The target is TsaE, a tRNA threonylcarbamoyladenosine biosynthesis protein from the PVC group of bacteria: MLSAGSKKISKFSSSLEETAEIGRSIAKDLAPGAIVAFFGDLGAGKTTLIKSLAAELTGIDPHEVSSPTFTYLHIYKGTGLVYHFDLYRLENATDFLERGFDEFFDAGGICLIEWAERIDPILPEHAHRIEIKHQDENNRIFTFYEKNHV

The starting design is a helical minibinder of 91 residues: MDRRSRRIRRRLRRALRASSDPLEALLSFAIAEFRRIEDPREIRRAYRAIAREFLEREGGVLSREELRRYYAALRRVFLAFEAERRRRRAR

Structure prediction before any mutation:
């Protein structure tokens, strides 16, 4: 569940190419140590966004990017370092901690986290939060929540 | 789970049960534990044990916003101790 009180900005996409362009745009604003948390269902739009984002951050071929699913974590190394989590099958935040995955938040790479609601109570405050809703086959709404600043 | 982690979790449960202020109890407990540890890797293990027990005990009691706030406070304390211990090792 997303934080109340955060500002939000929505971007719309009507094609897979527009979605890929959004991913590349996000990548340009990220620095080592950043955390990008994706909320919502798996879908073709989310896959395209994450492929373009990871490829831009690392220089790897987007076709080498795939959701980890039952392995929880894929690591991509190239010109940058990306830790790609898929937490769909994760039970809860304590399971994440038990597996030691919290170390990746501080490991100097960029974390991309699918199904981030599974670890909502332990997601670092500085994480970028992106909600993805698909309207139909070709239309997506990407809602960006600003980090809380206190 | 190792022996220290099991001991930490038992002692934290007791501290939380005895306190009317779960945030104060959590942070006081964590600070006391981290002060006794020199190895930053062991501080992270203690932090995980504390976080897991807190989440399991308070996850259904505290609001989602409170839980995030309390966990964030714990994490800030952990990072401060971990960084300080790393600086000691570099000297």
């Amino acid at each position: 569940m997303l934080s109340a009180g955060s500002k939000k900005i929505s971007k719309f996409s009507s094609s897979l190419e527009e979605t890929a362009e959004i991913g590349r745009s996000i990548a340009k604003d990220l620095a080592p140590g950043a955390i990008v948390a994706f909320f919502g269902d798996l879908g073709a739009g989310k896959t395209t966004l994450i492929k373009s984002l990871a490829a831009e951050l690392t220089g790897i071929d987007p076709h080498e990017v795939s959701s980890p699913t039952f392995t929880y974590l894929h690591i991509y190394k190239g010109t940058g370092l990306v830790y790609h989590f898929d937490l769909y099958r994760l039970e809860n935040a304590t399971d994440f901690l038990e597996r030691g995955f919290d170390e990746f938040f501080d490991a100097g790479g960029i974390c991309l986290i699918e199904w981030a609601e599974r670890i909502d109570p332990i997601l670092p405050e500085h994480a970028h939060r992106i909600e993805i809703k698909h309207q139909d086959e070709n239309n997506r709404i990407f809602t960006f929540y600003e980090k809380n600043h206190v | 789970m190792d022996r220290r982690s099991r001991r930490i979790r038992r002692r934290l449960r007791r501290a939380l049960r005895a306190s009317s202020d779960p945030l104060e109890a959590l942070l006081s407990f964590a600070i006391a534990e981290f002060r006794r540890i020199e190895d930053p890797r062991e501080i992270r293990r203690a932090y995980r044990a504390i976080a897991r027990e807190f989440l399991e005990r308070e996850g259904g009691v505290l609001s989602r916003e409170e839980l995030r706030r309390y966990y964030a406070a714990l994490r800030r304390v952990f990072l401060a101790f971990e960084a300080e211990r790393r600086r000691r090792r570099a000297r």

The site is an acidic face of TsaE, with some hydrophobic footing at Leu97, Pro121 and Ile122. All structures and binding outcomes here are computed predictions, and none has been measured.

From the binder's third helix, Arg44 forms salt bridges with target Asp102 and Asp106, Arg48 with Asp102 and Glu103, and Arg52 with Glu98. From the fourth, Arg68, Arg75 and Arg76 pair with target Asp120, Asp106 and Glu125, respectively. Binder Leu55 and Leu67 rest on the target's Pro121, and Tyr71 on its Ile122. Each mutant is made from the best design so far, the incumbent, and changes always refer to binder residues.

Once Arg48Asn is introduced, the predicted interaction weakens sharply. Besides its salt bridges, the arginine lies against target Gly100, Asp102 and Glu103. Asparagine is neutral and much shorter, so it probably cannot hold those carboxylates, and the binder can no longer be placed with confidence.

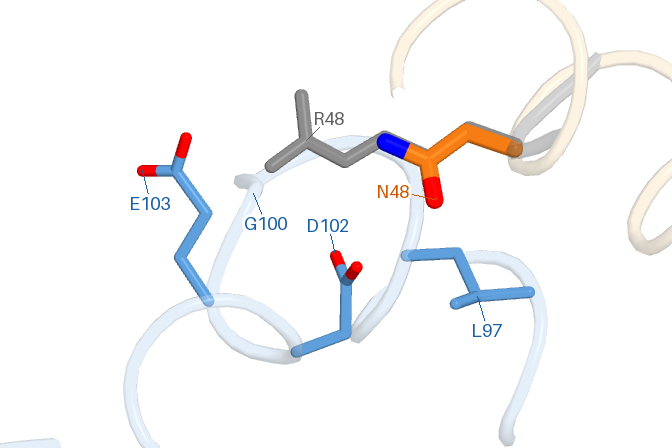
Arg48Asn laid onto the earlier design's pose, with the old side chain gray, the new one orange, and target Leu97, Gly100, Asp102 and Glu103 blue. Throughout, dashed lines are the polar contacts of just the one model drawn; the description keeps to bonds found in a majority of the models.

The Arg48Lys + Glu56Gln + Leu67Val mutant is expected to be far less able to bind, and has no reliable docking. Lysine keeps the charge but lacks the broad guanidinium group that suits bridging target Asp102 and Glu103. Valine shortens a side chain that rests on target Pro121, while Glu56 only grazes target Thr94. The blame cannot be divided among the three.

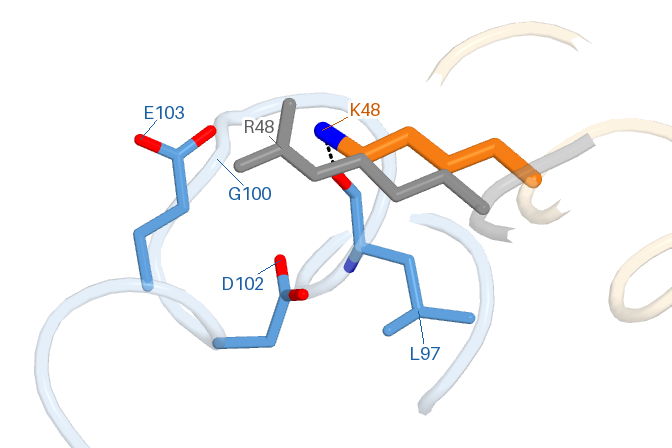
Arg48Lys with target Leu97, Gly100, Asp102 and Glu103.

With Arg64Pro in place, predicted binding is about the same as for the incumbent. The arginine's glancing contacts with target Met1 and Asp120 disappear, as does the packing of binder Leu55 on target Pro121. This arginine seems dispensable, but the proline is not kept.

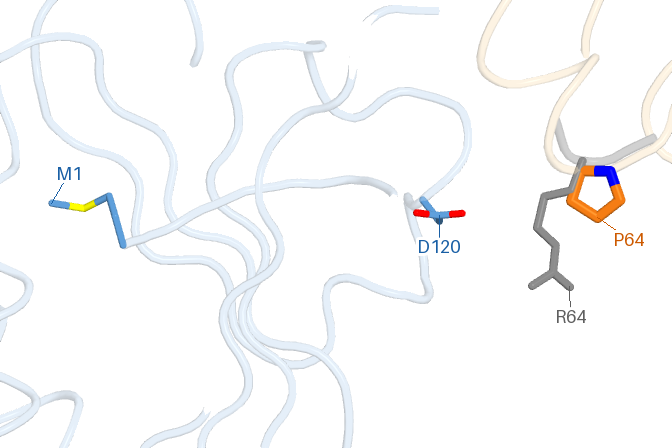
Arg64Pro with target Met1 and Asp120.

If the binder acquires Arg44Val + Arg52Met + Tyr71Arg, the modelled complex is much less stable, and its arrangement becomes uncertain. The changes remove charges that pair with target Asp102, Asp106 and Glu98, and put a charge where an aromatic ring meets target Ile122. Which of these matters is not resolved here.

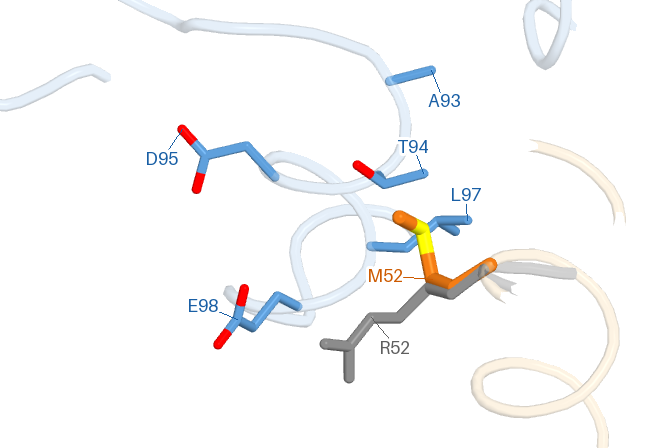
Arg52Met laid onto the earlier design's pose, with target Ala93, Thr94, Asp95, Leu97 and Glu98.

Checked in silico, Arg48Gln looks like a severe downgrade, with no dependable binding mode. Glutamine is longer than asparagine and can donate hydrogen bonds, yet it cannot form salt bridges with target Asp102 and Glu103. Polarity alone is apparently not enough at this position.

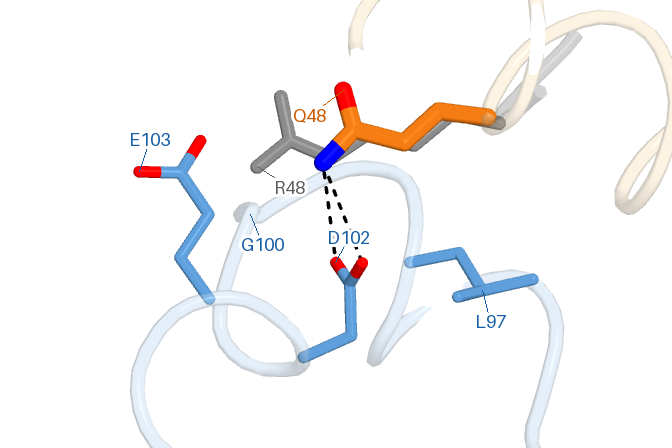
Arg48Gln with target Leu97, Gly100, Asp102 and Glu103.

Once Arg48Asn + Arg52Met + Arg64Val is introduced, the computed interaction weakens greatly, and no convincing complex forms. Three arginines go, including partners of target Glu98, Asp102 and Glu103. Since Arg48Asn does comparable damage alone, we learn little about its companions.

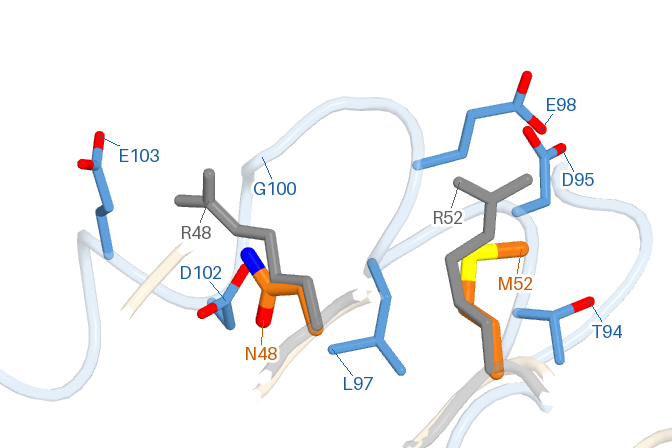
Arg48Asn and Arg52Met laid onto the earlier design's pose, with target residues including Thr94, Leu97, Glu98, Asp102 and Glu103.

The Arg44Phe + Arg52Lys + Tyr71Leu mutant is predicted to be far less able to bind, and its placement is unreliable. Phenylalanine cannot pair with target Asp102 and Asp106, lysine retains a charge that might reach Glu98, and leucine removes the ring beside Ile122. Losing binder Arg44 is a plausible cause, but it is not isolated.

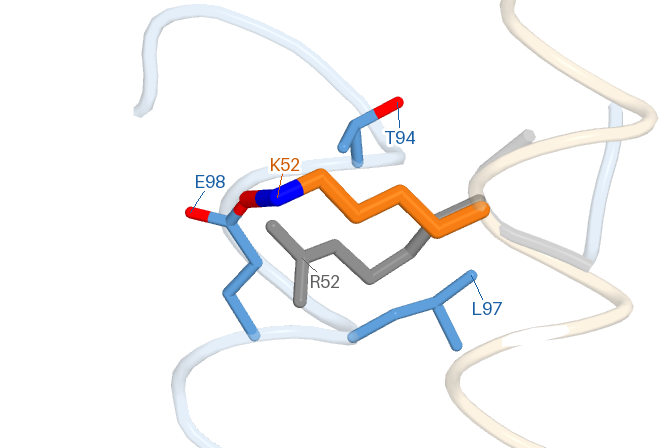
Arg52Lys with target Thr94, Leu97 and Glu98.

With Arg52Met alone, predicted binding is stronger, and this mutant becomes the incumbent. Methionine gives up the salt bridge to target Glu98 but still lies against Thr94, Leu97 and Glu98, suggesting that a flexible, nonpolar chain suits this spot. Elsewhere, binder Arg48 gains a hydrogen bond to the backbone of target Gly100, and binder Arg68 loses its packing against target Asp120. The earlier collapses involving Arg52Met therefore probably stem from the accompanying changes.

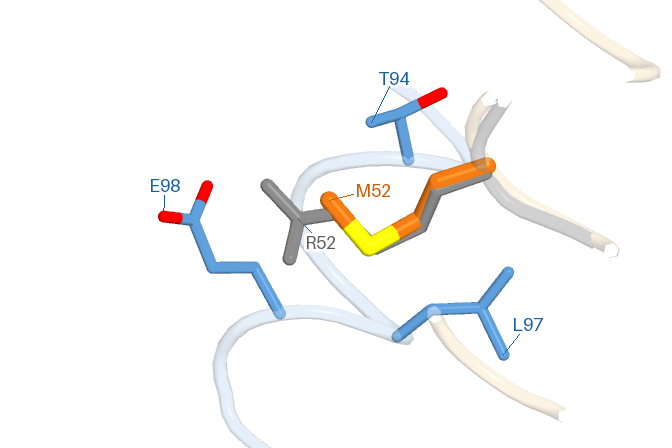
Arg52Met with target Thr94, Leu97 and Glu98.

Assuming the binder acquires Glu65Ile, the complex is expected to be about as stable as before. The glutamate only brushes target Val150, and isoleucine finds no lasting partner. The incumbent stands.

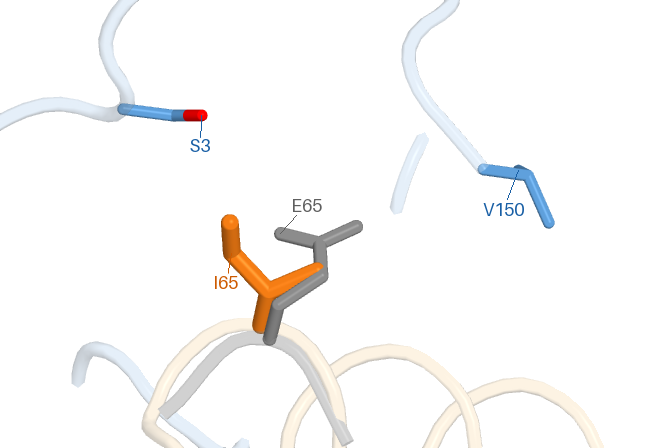
Glu65Ile with target Ser3 and Val150.

In silico, Arg35Glu + Arg57Gln + Glu58Met looks like a wash. None of these positions, on the second and third helices, engages the target consistently before or after, and the set is not kept.

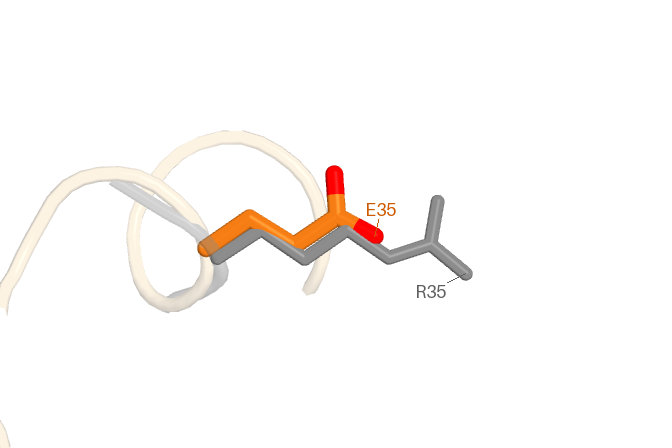
Arg35Glu, with no target residue close enough to draw.

Once Glu58Met is introduced by itself, the predicted interaction strengthens, and the change joins Arg52Met in the incumbent. Neither side chain keeps hold of the target, so the contacts explain neither this gain nor its absence in the preceding mutant.

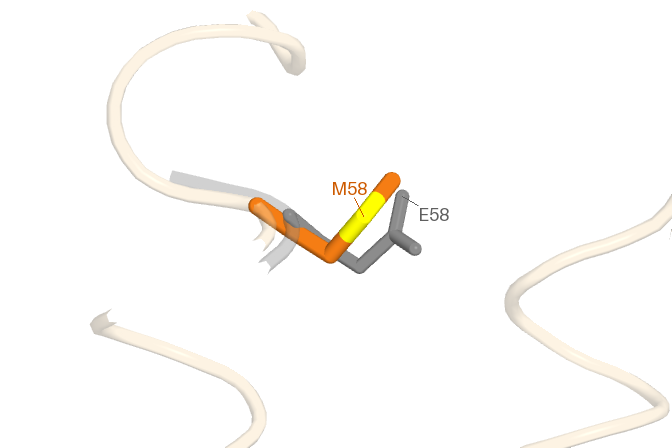
Glu58Met, with no target residue close enough to draw.

The Ala72Tyr mutant is computed to be less able to bind and is set aside. On the fourth helix, alanine sits against target Glu125, whereas tyrosine lies on Pro124. Binder Arg76 loses its salt bridge to target Glu125, and binder Arg75 its packing on target Pro124. The bulky ring may displace these neighbours, and a new hydrogen bond from binder Arg68 to the backbone of target Asp120 apparently does not compensate.

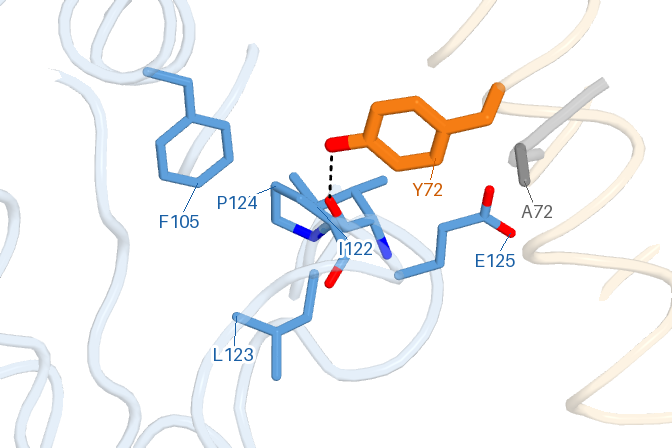
Ala72Tyr with target Phe105, Ile122, Leu123, Pro124 and Glu125.

With Glu82Arg in place, modelled binding is about the same, and the incumbent stays. The glutamate has no regular partner, while arginine forms a salt bridge with target Asp106. That carboxylate already pairs with binder Arg44 and Arg75, so another charge perhaps adds little.

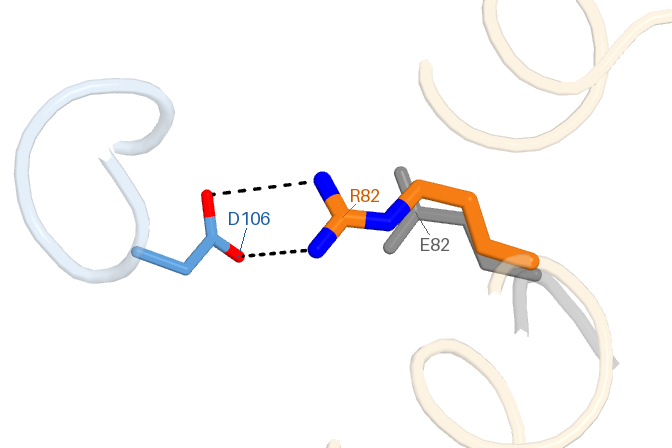
Glu82Arg with target Asp106.

If the binder acquires Arg69Glu, the predicted complex is less stable, and the change is dropped. This fourth-helix arginine merely skims target Met1, and glutamate makes no persistent contact. So small a loss hardly explains the result, though added negative charge may be unwelcome near an acidic surface.

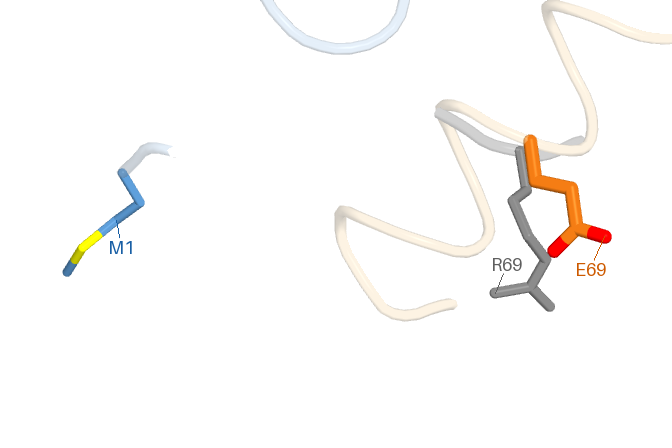
Arg69Glu with target Met1.

Checked in silico, Glu56Asp + Arg64Leu + Tyr71His looks like an upgrade and becomes the incumbent. Aspartate forms a hydrogen bond to target Thr94 that glutamate lacked. Leucine settles against target Asp120 and Pro121, whose ring suits a nonpolar partner, where arginine only grazed Asp120. Histidine keeps a ring on target Ile122. Binder Arg48 also gains contact with target Leu97, while binder Arg68 leaves target Pro121. No single change can take the credit.

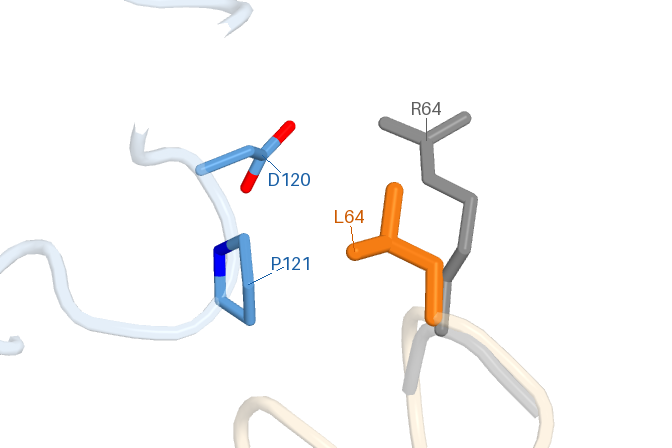
Arg64Leu with target Asp120 and Pro121.

The best design carries Arg52Met + Glu56Asp + Glu58Met + Arg64Leu + Tyr71His, and is predicted to bind far better than the start: MDRRSRRIRRRLRRALRASSDPLEALLSFAIAEFRRIEDPREIRRAYRAIAMEFLDRMGGVLSLEELRRYHAALRRVFLAFEAERRRRRAR

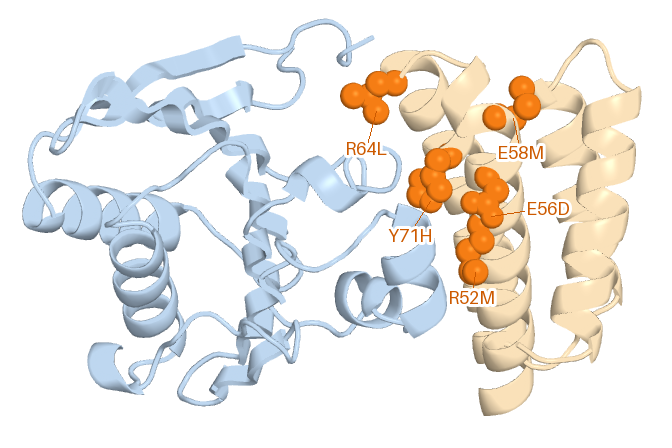
The final complex, with the target pale blue, the binder pale orange, and side chains that differ from the start as orange spheres.

The predictions favor a binder that meets this acidic face with arginines. Binder Arg48, bridging target Asp102 and Glu103, is the clearest case, since every mutant replacing it fares far worse. Binder Arg44 also seems worth keeping, though it is only changed in company, and Arg68, Arg75 and Arg76 retain their salt bridges in the best design.

Around these charges, the predictions favor methionine at binder position 52 against target Thr94, Leu97 and Glu98, and a small residue at 72. Asp56, Leu64 and His71 are supported as a set, and Met58 helps for no visible reason. They argue against neutral amides at 48, a bulky ring at 72 and an acid at 69, and show no reward for an extra salt bridge to target Asp106.